Nanobody design against an NYN domain-containing protein from Pseudomonadota

Target sequence: MFYKDERLALFIDGSNLYAAAKALGFDIDYKLLRQEFERRGKLVRAFYYTALLENDEYSPIRPLVDWLNYNGYTMVTKPAKEYTDAQGRRKVKGNMDIELAVNAMELAPRLDHAVLFSGDGDFRPLVEAMQRQGVRVSVVSTIRSQPPMIADELRRQADNFIELDALRDVIGRPPRETREPEAAPVQRAEV

Starting nanobody sequence: DVQLVESGGGLVQPGGSLRLSCAASGFTISNYMMGWFRQAPGKEREFIGAIMYRDDFTWYAYSEKGRFTISRDNSKNTLYLQMNSLRPEDTAVYYCAAHYSTFLHSDEYDYWGQGTLVTVSS

The predicted pose of the binder on its target:
């Protein structure tokens, strides 16, 4: 439940939200997302947390990060690290949970309602801590993906659970036109 | 049928200017992040810049250093690249591309044009 005059903040776990929307088959329009929550309350801050691979001038995520920063989001980023596991597979490490939790607790005295965009059960203690400070906490994730993205303990702890798929028509981008993916042009034929 | 067609390439002298066009059909470019790329002979494809869906926000690769401007005309469903102060190293085939997703953890663009050749030579 949202109250029109409540002080509201968004805490967006970037990679978790991306995975949830992708699993549901839609892409999020982040301008519409911010506008919807501005309609629901007095939006104090919208934080977006993501790890970035360093030193990639044309990094695919960089345009989104820059756009969000110019469009009313506070970007919180850190360098992602690559490593090789015991099986020789390349993995990426860049968890933002601590940064989100610290920021959320720092802002809690100024909030009536926090909206957490993550299904990660590791956030259960954060939700409890904010509630002890008198902050209502809503969690945005999905039970409709396979497997569900929302952890049971997080859902039970939250004051509200908001099903991401139910937001599709409000914050989703138009469906893409149906086309088969095209390969990039072959450079050698053009010399 | 989805199609991107670049035009406006050609021969230009160093210091000159050129405007490339990318006409789209079969989809609405304002619903896509639209980008420009180039590929010189023997080199890897290079990102030039892009314009965000439903917004005039643009960003550019450091290498162009403020000489290039991306714009679009939604009524004509056409993307533009204005190139100024051209140098011989700008000689390349120029491509436009469209990407639907707002997350680019991969370099996949949904649609590509066939390219237009720009030659900068005195």
């Amino acid at each position: 439940m949202f109250y029109k005059d409540e002080r509201l903040a968004l805490f967006i776990d970037g990679s978790n939200l991306y995975a949830a929307a992708k699993a549901l088959g839609f892409d999020i329009d982040y301008k519409l997302l911010r506008q919807e929550f501005e309609r629901r309350g007095k939006l104090v801050r919208a934080f977006y947390y993501t790890a970035l691979l360093e030193n990639d001038e044309y990094s695919p995520i960089r345009p989104l990060v820059d756009w969000l920063n110019y469009n009313g989001y506070t970007m919180v980023t850190k360098p992602a690290k690559e490593y090789t596991d015991a099986q020789g597979r390349r993995k990426v490490k860049g968890n933002m949970d601590i940064e989100l939790a610290v920021n959320a607790m720092e802002l809690a005295p100024r909030l009536d309602h926090a909206v957490l965009f993550s299904g990660d059960g590791d956030f259960r203690p954060l939700v409890e801590a904010m509630q002890r400070q008198g902050v209502r906490v809503s969690v945005v994730s999905t039970i409709r993906s396979q497997p569900p993205m929302i952890a049971d303990e997080l859902r039970r702890q939250a004051d509200n659970f908001i099903e991401l798929d139910a937001l599709r028509d409000v914050i989703g981008r138009p469906p893409r036109e149906t086309r088969e993916p095209e390969a990039a042009p072959v450079q050698r034929a053009e010399v | 049928d989805v199609q991107l067609v670049e035009s406006g390439g050609g021969l230009v002298q160093p210091g000159g200017s050129l405007r490339l066009s990318c006409a789209a059909s079969g989809f609405t470019i304002s619903n896509y992040m639209m980008g420009w790329f180039r590929q010189a002979p023997g080199k890897e494809r290079e990102f030039i810049g892009a314009i965000m869906y439903r917004d005039d926000f643009t960003w550019y690769a450091y290498s162009e250093k403020g000489r290039f401007t991306i714009s679009r005309d939604n009524s004509k469903n056409t993307l533009y690249l204005q190139m100024n102060s051209l140098r011989p190293e700008d000689t390349a085939v120029y491509y436009c591309a469209a990407h639907y997703s707002t997350f680019l953890h991969s370099d996949e663009y949904d649609y590509w044009g066939q390219g237009t050749l720009v030659t900068v030579s005195s």

The site comprised the target's helix from I61 to N71, the loop preceding it, a patch including Y18 and D27 to Y30, and the tail from R173 onward. Binder CDR2 lay against the helix, CDR1 met the tail, and CDR3 reached both.

All structures and binding effects here were computed, and none was observed experimentally. Numbering is sequential along each chain and follows no antibody scheme. Every replacement was made in the binder, on the working design, meaning the best one up to that point.

1. M52R replaced a CDR2 methionine that rested on target W67. The model suggested that this left affinity lower than before. No reliable pose emerged, but a charged group may have been a poor match for this hydrophobic patch. The starting design was kept.

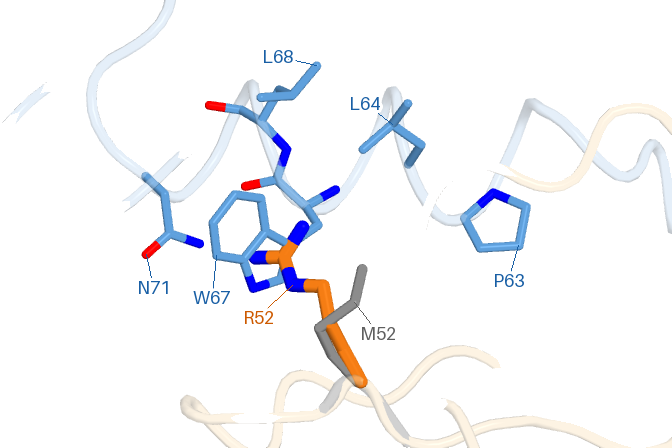
M52R overlaid on the earlier pose near target P63, L64 and W67, with the old side chain gray, the new one orange and target residues blue. Throughout, dashed lines are the polar contacts of just the one model drawn; the text goes by what most predictions agree on, which may be fewer bonds.

2. D55T+Y111E changed a CDR2 aspartate hydrogen-bonded to target W67 and a CDR3 tyrosine that grazed target E177, R179 and E182. When the pair went into the binder, predicted affinity fell, and both were dropped. The variant could not be placed with confidence. A disrupted hydrogen bond or repulsion from the tail's glutamates could have been responsible.

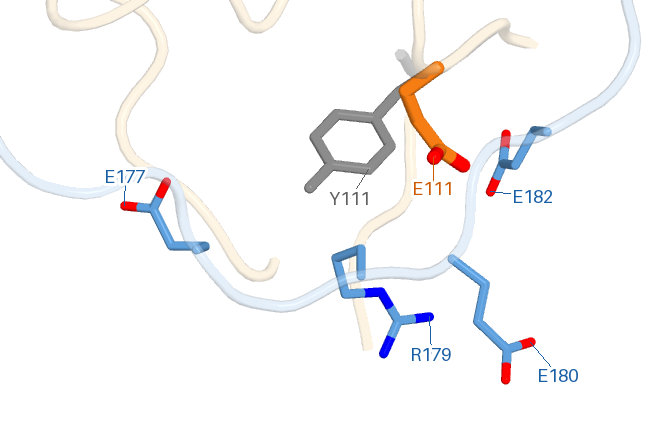
Y111E overlaid on the earlier pose, with target E177, R179, E180 and E182.

3. Y53I+R54N altered neighbors in CDR2: Y53 lay against target D29 and R173, while R54 had no lasting contact. The computed verdict was destabilizing for binding, so neither was kept. The pose was uncertain, though isoleucine may have been an inadequate substitute for a flat ring beside the target arginine.

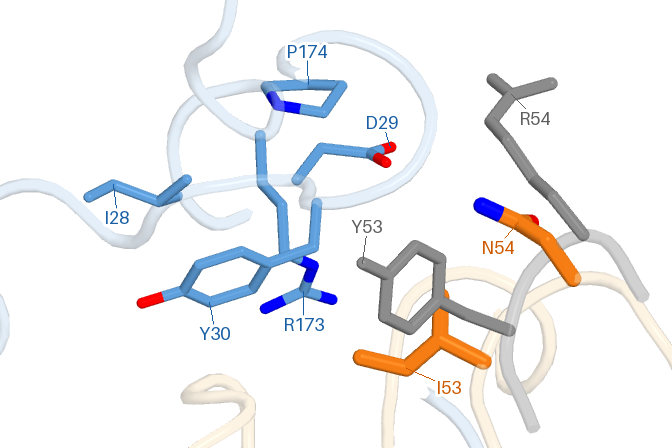
Y53I+R54N, with target D29, Y30 and R173.

4. M52K put lysine in place of the methionine touching target W67. With it, the binder's modelled hold loosened, and methionine stayed. There was no dependable structure, but the agreement with M52R suggested that this patch disfavored positive charge.

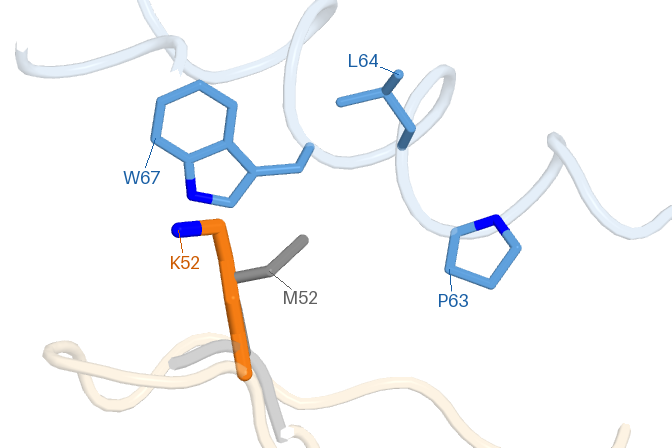
M52K, with target P63, L64 and W67.

5. F57Y+S101R changed a CDR2 ring lying across target D66, W67 and Y70, and a CDR3 serine that brushed target D27 and R173. Against the working design, the variant lost on predicted affinity and was set aside. Its placement was unresolved. The new arginine might have crowded or repelled target R173, but the two effects were not separated.

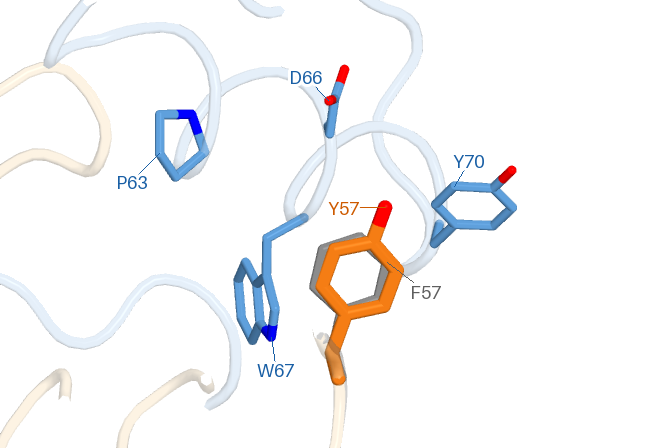
F57Y overlaid on the earlier pose, with target D66, W67 and Y70.

6. Y32K+Y53E replaced a CDR1 tyrosine hydrogen-bonded to the backbone of target E177 and the CDR2 tyrosine against target D29 and R173. Relative to the working design, the predicted interaction was weaker, and the pair was discarded. No trustworthy pose was found. Losing the rings, or bringing glutamate near target D29, were plausible causes.

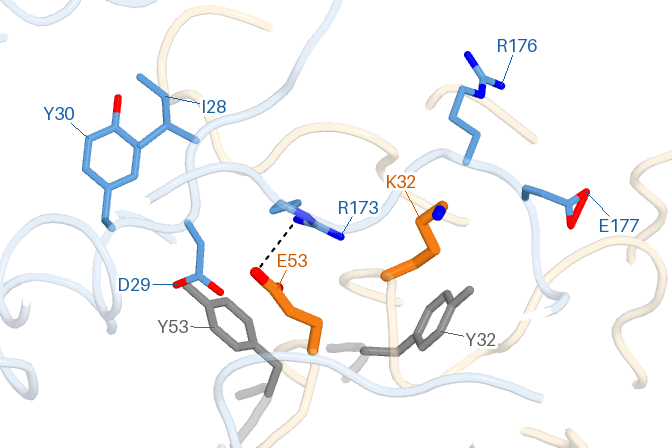
Y32K+Y53E, with target D29, R173 and E177.

7. Y109L replaced a CDR3 tyrosine that had no consistent contact with the target. The model suggested that affinity stayed about where it was. Leucine found no steady partner either, which probably explained the tie, although binder W59 picked up contact with target D66. The starting design remained the working design.

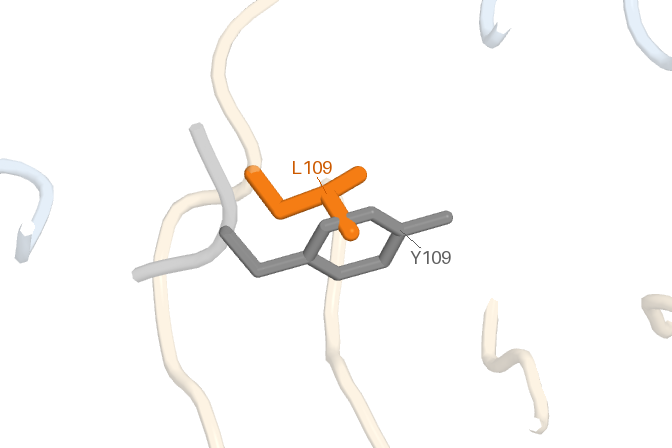
Y109L, with no target residue close enough to be drawn.

8. N31Y+Y53W changed a CDR1 asparagine whose backbone hydrogen-bonded to target R173, along with the tyrosine against target D29 and R173. When both went in, predicted affinity rose sharply, and this became the working design. Binder Y31 kept the backbone bond and took over contact with target P174 from the side of binder Y100, while W53 lay against target R173. Binder F47 and A50 also gained contact with target P63, and binder M52 with target L64. Larger aromatic faces probably suited the tail's proline and arginine, though neither replacement could be credited alone.

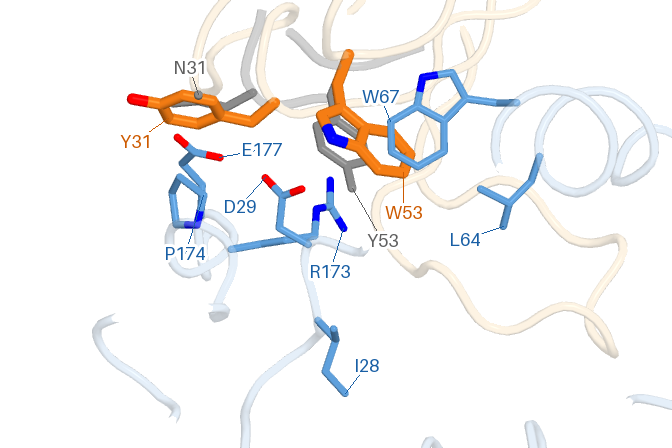
N31Y+Y53W, with target D29, W67, R173 and P174.

9. A50Y+F103K replaced a CDR2 alanine touching target P63 and a CDR3 phenylalanine resting on target Y18. The computed verdict was strongly destabilizing for binding, and the pair was dropped. Binder Y50 touched target P60 and P63, and K103 still reached target Y18, so the contacts alone did not explain the loss. Crowding by the tyrosine or the cost of partly burying lysine may have contributed.

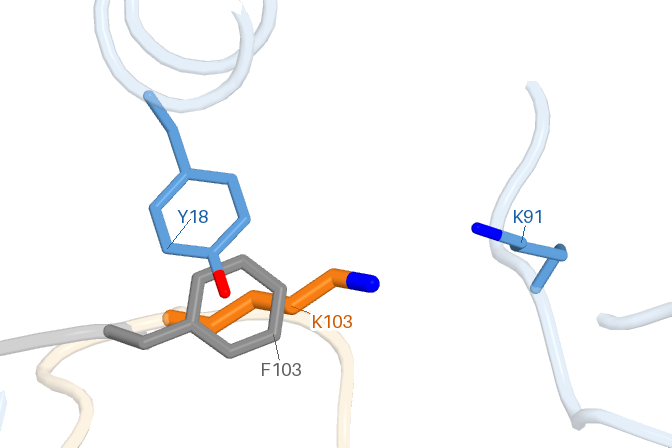
F103K, with target Y18 and K91.

10. F57I+F103M exchanged two rings for nonaromatic side chains, one on target D66, W67 and Y70, the other on target Y18. The binder's predicted hold loosened, so both rings stayed. In a shifted pose, I57 retained only target Y70, M103 still met target Y18, and binder M52 lost target L64. Isoleucine probably covered the helix less well than a ring, though the methionine may have shared the blame.

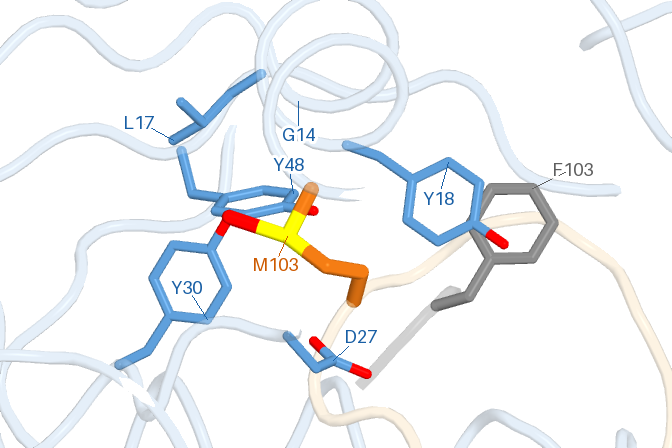
F103M, with target L17, Y18 and Y30.

11. G26D+Y109I changed a CDR1 glycine that skimmed target E177 and the CDR3 tyrosine that by now rested on target P60. Against the working design, the variant lost heavily on predicted affinity and was rejected. D26 had no steady partner, and I109 only grazed target P181. Binder F47 and A50 lost target P63, and binder D55 lost a salt bridge to target K31. Unlike in variant 7, Y109 had a contact to lose, which may have mattered. Aspartate could also have strained CDR1 or repelled target E177.

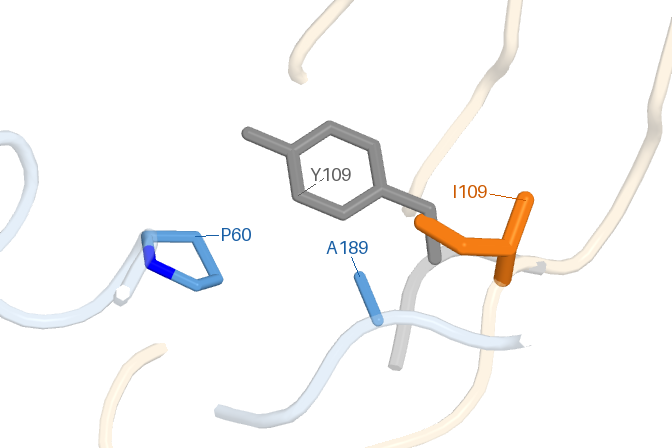
Y109I, with target P60 and A189.

12. T102V replaced a CDR3 threonine that hydrogen-bonded to target D27 through both backbone and side chain, nestled among target D27, Y30, L64 and R173. Relative to the working design, the modelled interaction was weaker, and threonine was retained. The pose moved, and valine kept only target Y30 and L64. Binder D55 lost its salt bridge to target K31, and binder Y100 lost target P175. Because valine is nearly the same shape, the missing hydroxyl was the likely cause.

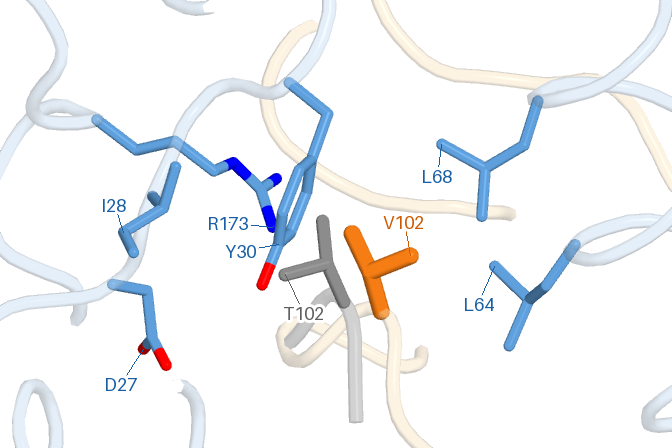
T102V, with target D27, Y30, L64 and R173.

13. F57Y+F103Y added a hydroxyl to the ring on target D66, W67 and Y70 and to the ring on target Y18. The model suggested that this left affinity higher than before, and the pair joined the working design. Y57 hydrogen-bonded to target D66, as binder W59 gave up its own bond there, and both rings kept their aromatic partners. Adding a polar group while preserving ring packing may have helped, but neither replacement was tested alone. The different result of variant 5 could have reflected S101R or the earlier background.

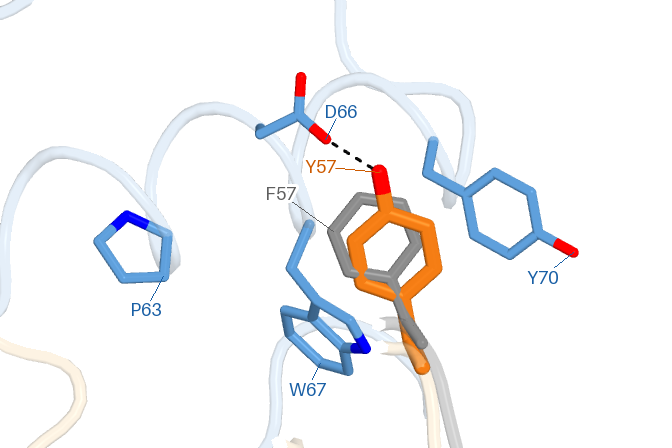
F57Y, with target P63, D66, W67 and Y70.

14. Y100R replaced a CDR3 tyrosine that lay against target D27, R173, P175 and R176 and hydrogen-bonded to target R173 and P174. When arginine went in, predicted affinity fell steeply, so tyrosine stayed. R100 kept the hydrogen bonds and formed a salt bridge with target D27, but lost target P175 and sat near the positive charge of target R173. Despite gains elsewhere, binder M33, F37 and R45 lost contacts with target Y58 or P60. Repulsion and lost ring packing probably outweighed the salt bridge.

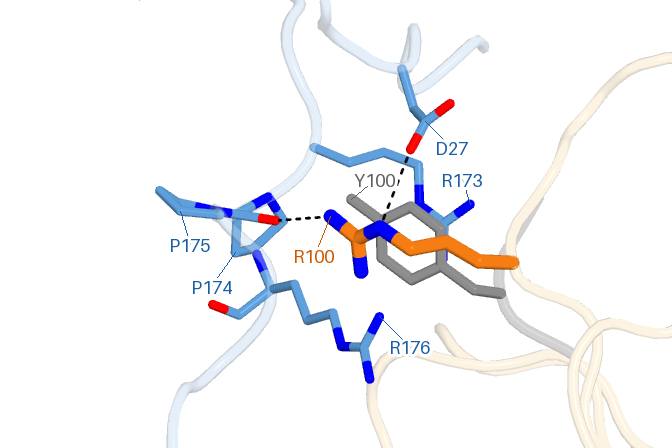
Y100R, with target D27 and R173 to R176.

15. W59R+Y100V changed a CDR2 tryptophan on target R62, P63 and D66, and the tyrosine between target D27 and the tail. The computed verdict was strongly destabilizing for binding, and neither was adopted. The pose shifted, and R59 formed a salt bridge with target D66 but lay near the like-charged target R62. V100 kept only its backbone bond to target R173 and contact with target R176. Either lost ring, or the repulsion, could have accounted for the drop.

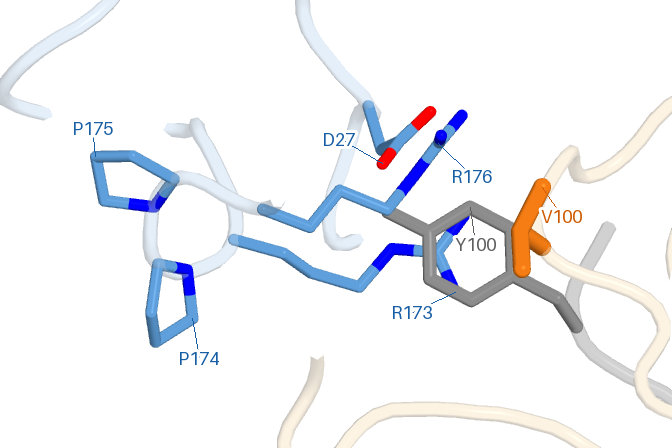
Y100V, with target D27 and R173 to R176.

16. H99R replaced a CDR3 histidine resting on target P60. With it, the binder's predicted hold tightened, and the replacement was carried forward. R99 itself only brushed target I61. As the pose moved, binder F37 and F47 gained target P60, and F47 also met target S59, while binder M33 lost target P60, P63 and L64. The benefit was probably indirect, arising from a reseating of the framework on the target loop.

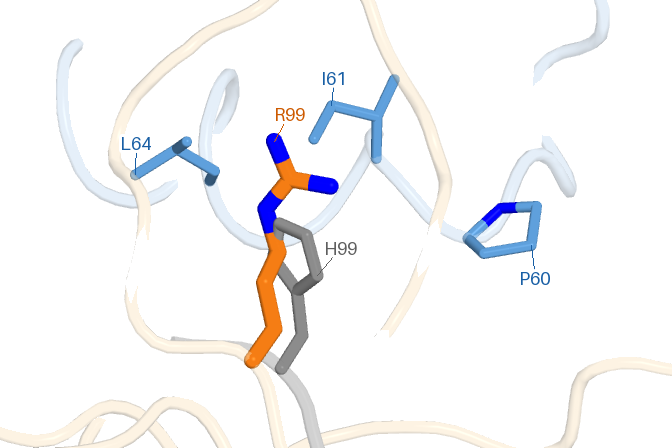
H99R, with target P60, I61 and L64.

The best design overall carried N31Y+Y53W+F57Y+H99R+F103Y. It was predicted to bind far better than the starting nanobody, with a confidently modelled interface.

Final sequence: DVQLVESGGGLVQPGGSLRLSCAASGFTISYYMMGWFRQAPGKEREFIGAIMWRDDYTWYAYSEKGRFTISRDNSKNTLYLQMNSLRPEDTAVYYCAARYSTYLHSDEYDYWGQGTLVTVSS

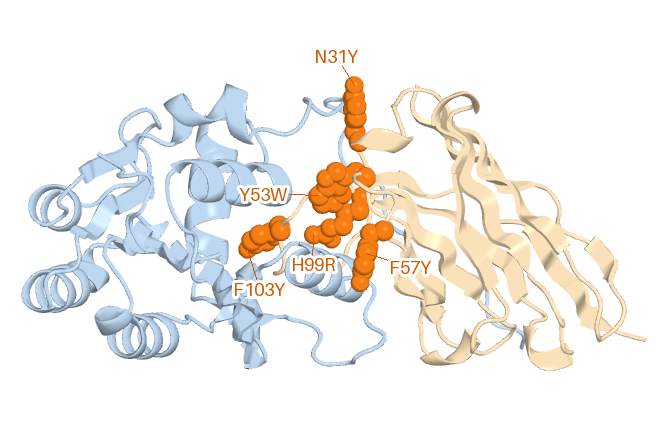
The whole final complex, with the target pale blue, the binder pale orange and the side chains that differ from the start as orange spheres.

Against this target, the predictions favored broad aromatic side chains: binder Y31, W53 and Y100 along the target's R173 to R176 stretch, binder Y57 and W59 on its helix, and binder Y103 against target Y18. Of these, only position 100 was tested alone. They also favored uncharged methionine at binder position 52 beside target W67, threonine's hydroxyl at 102 for target D27, and arginine at 99, apparently for its effect on the pose. They disfavored positive charge at binder positions 52 and 100, and every variant that traded a well-seated tyrosine, phenylalanine or tryptophan for a nonaromatic residue, even when a new salt bridge formed.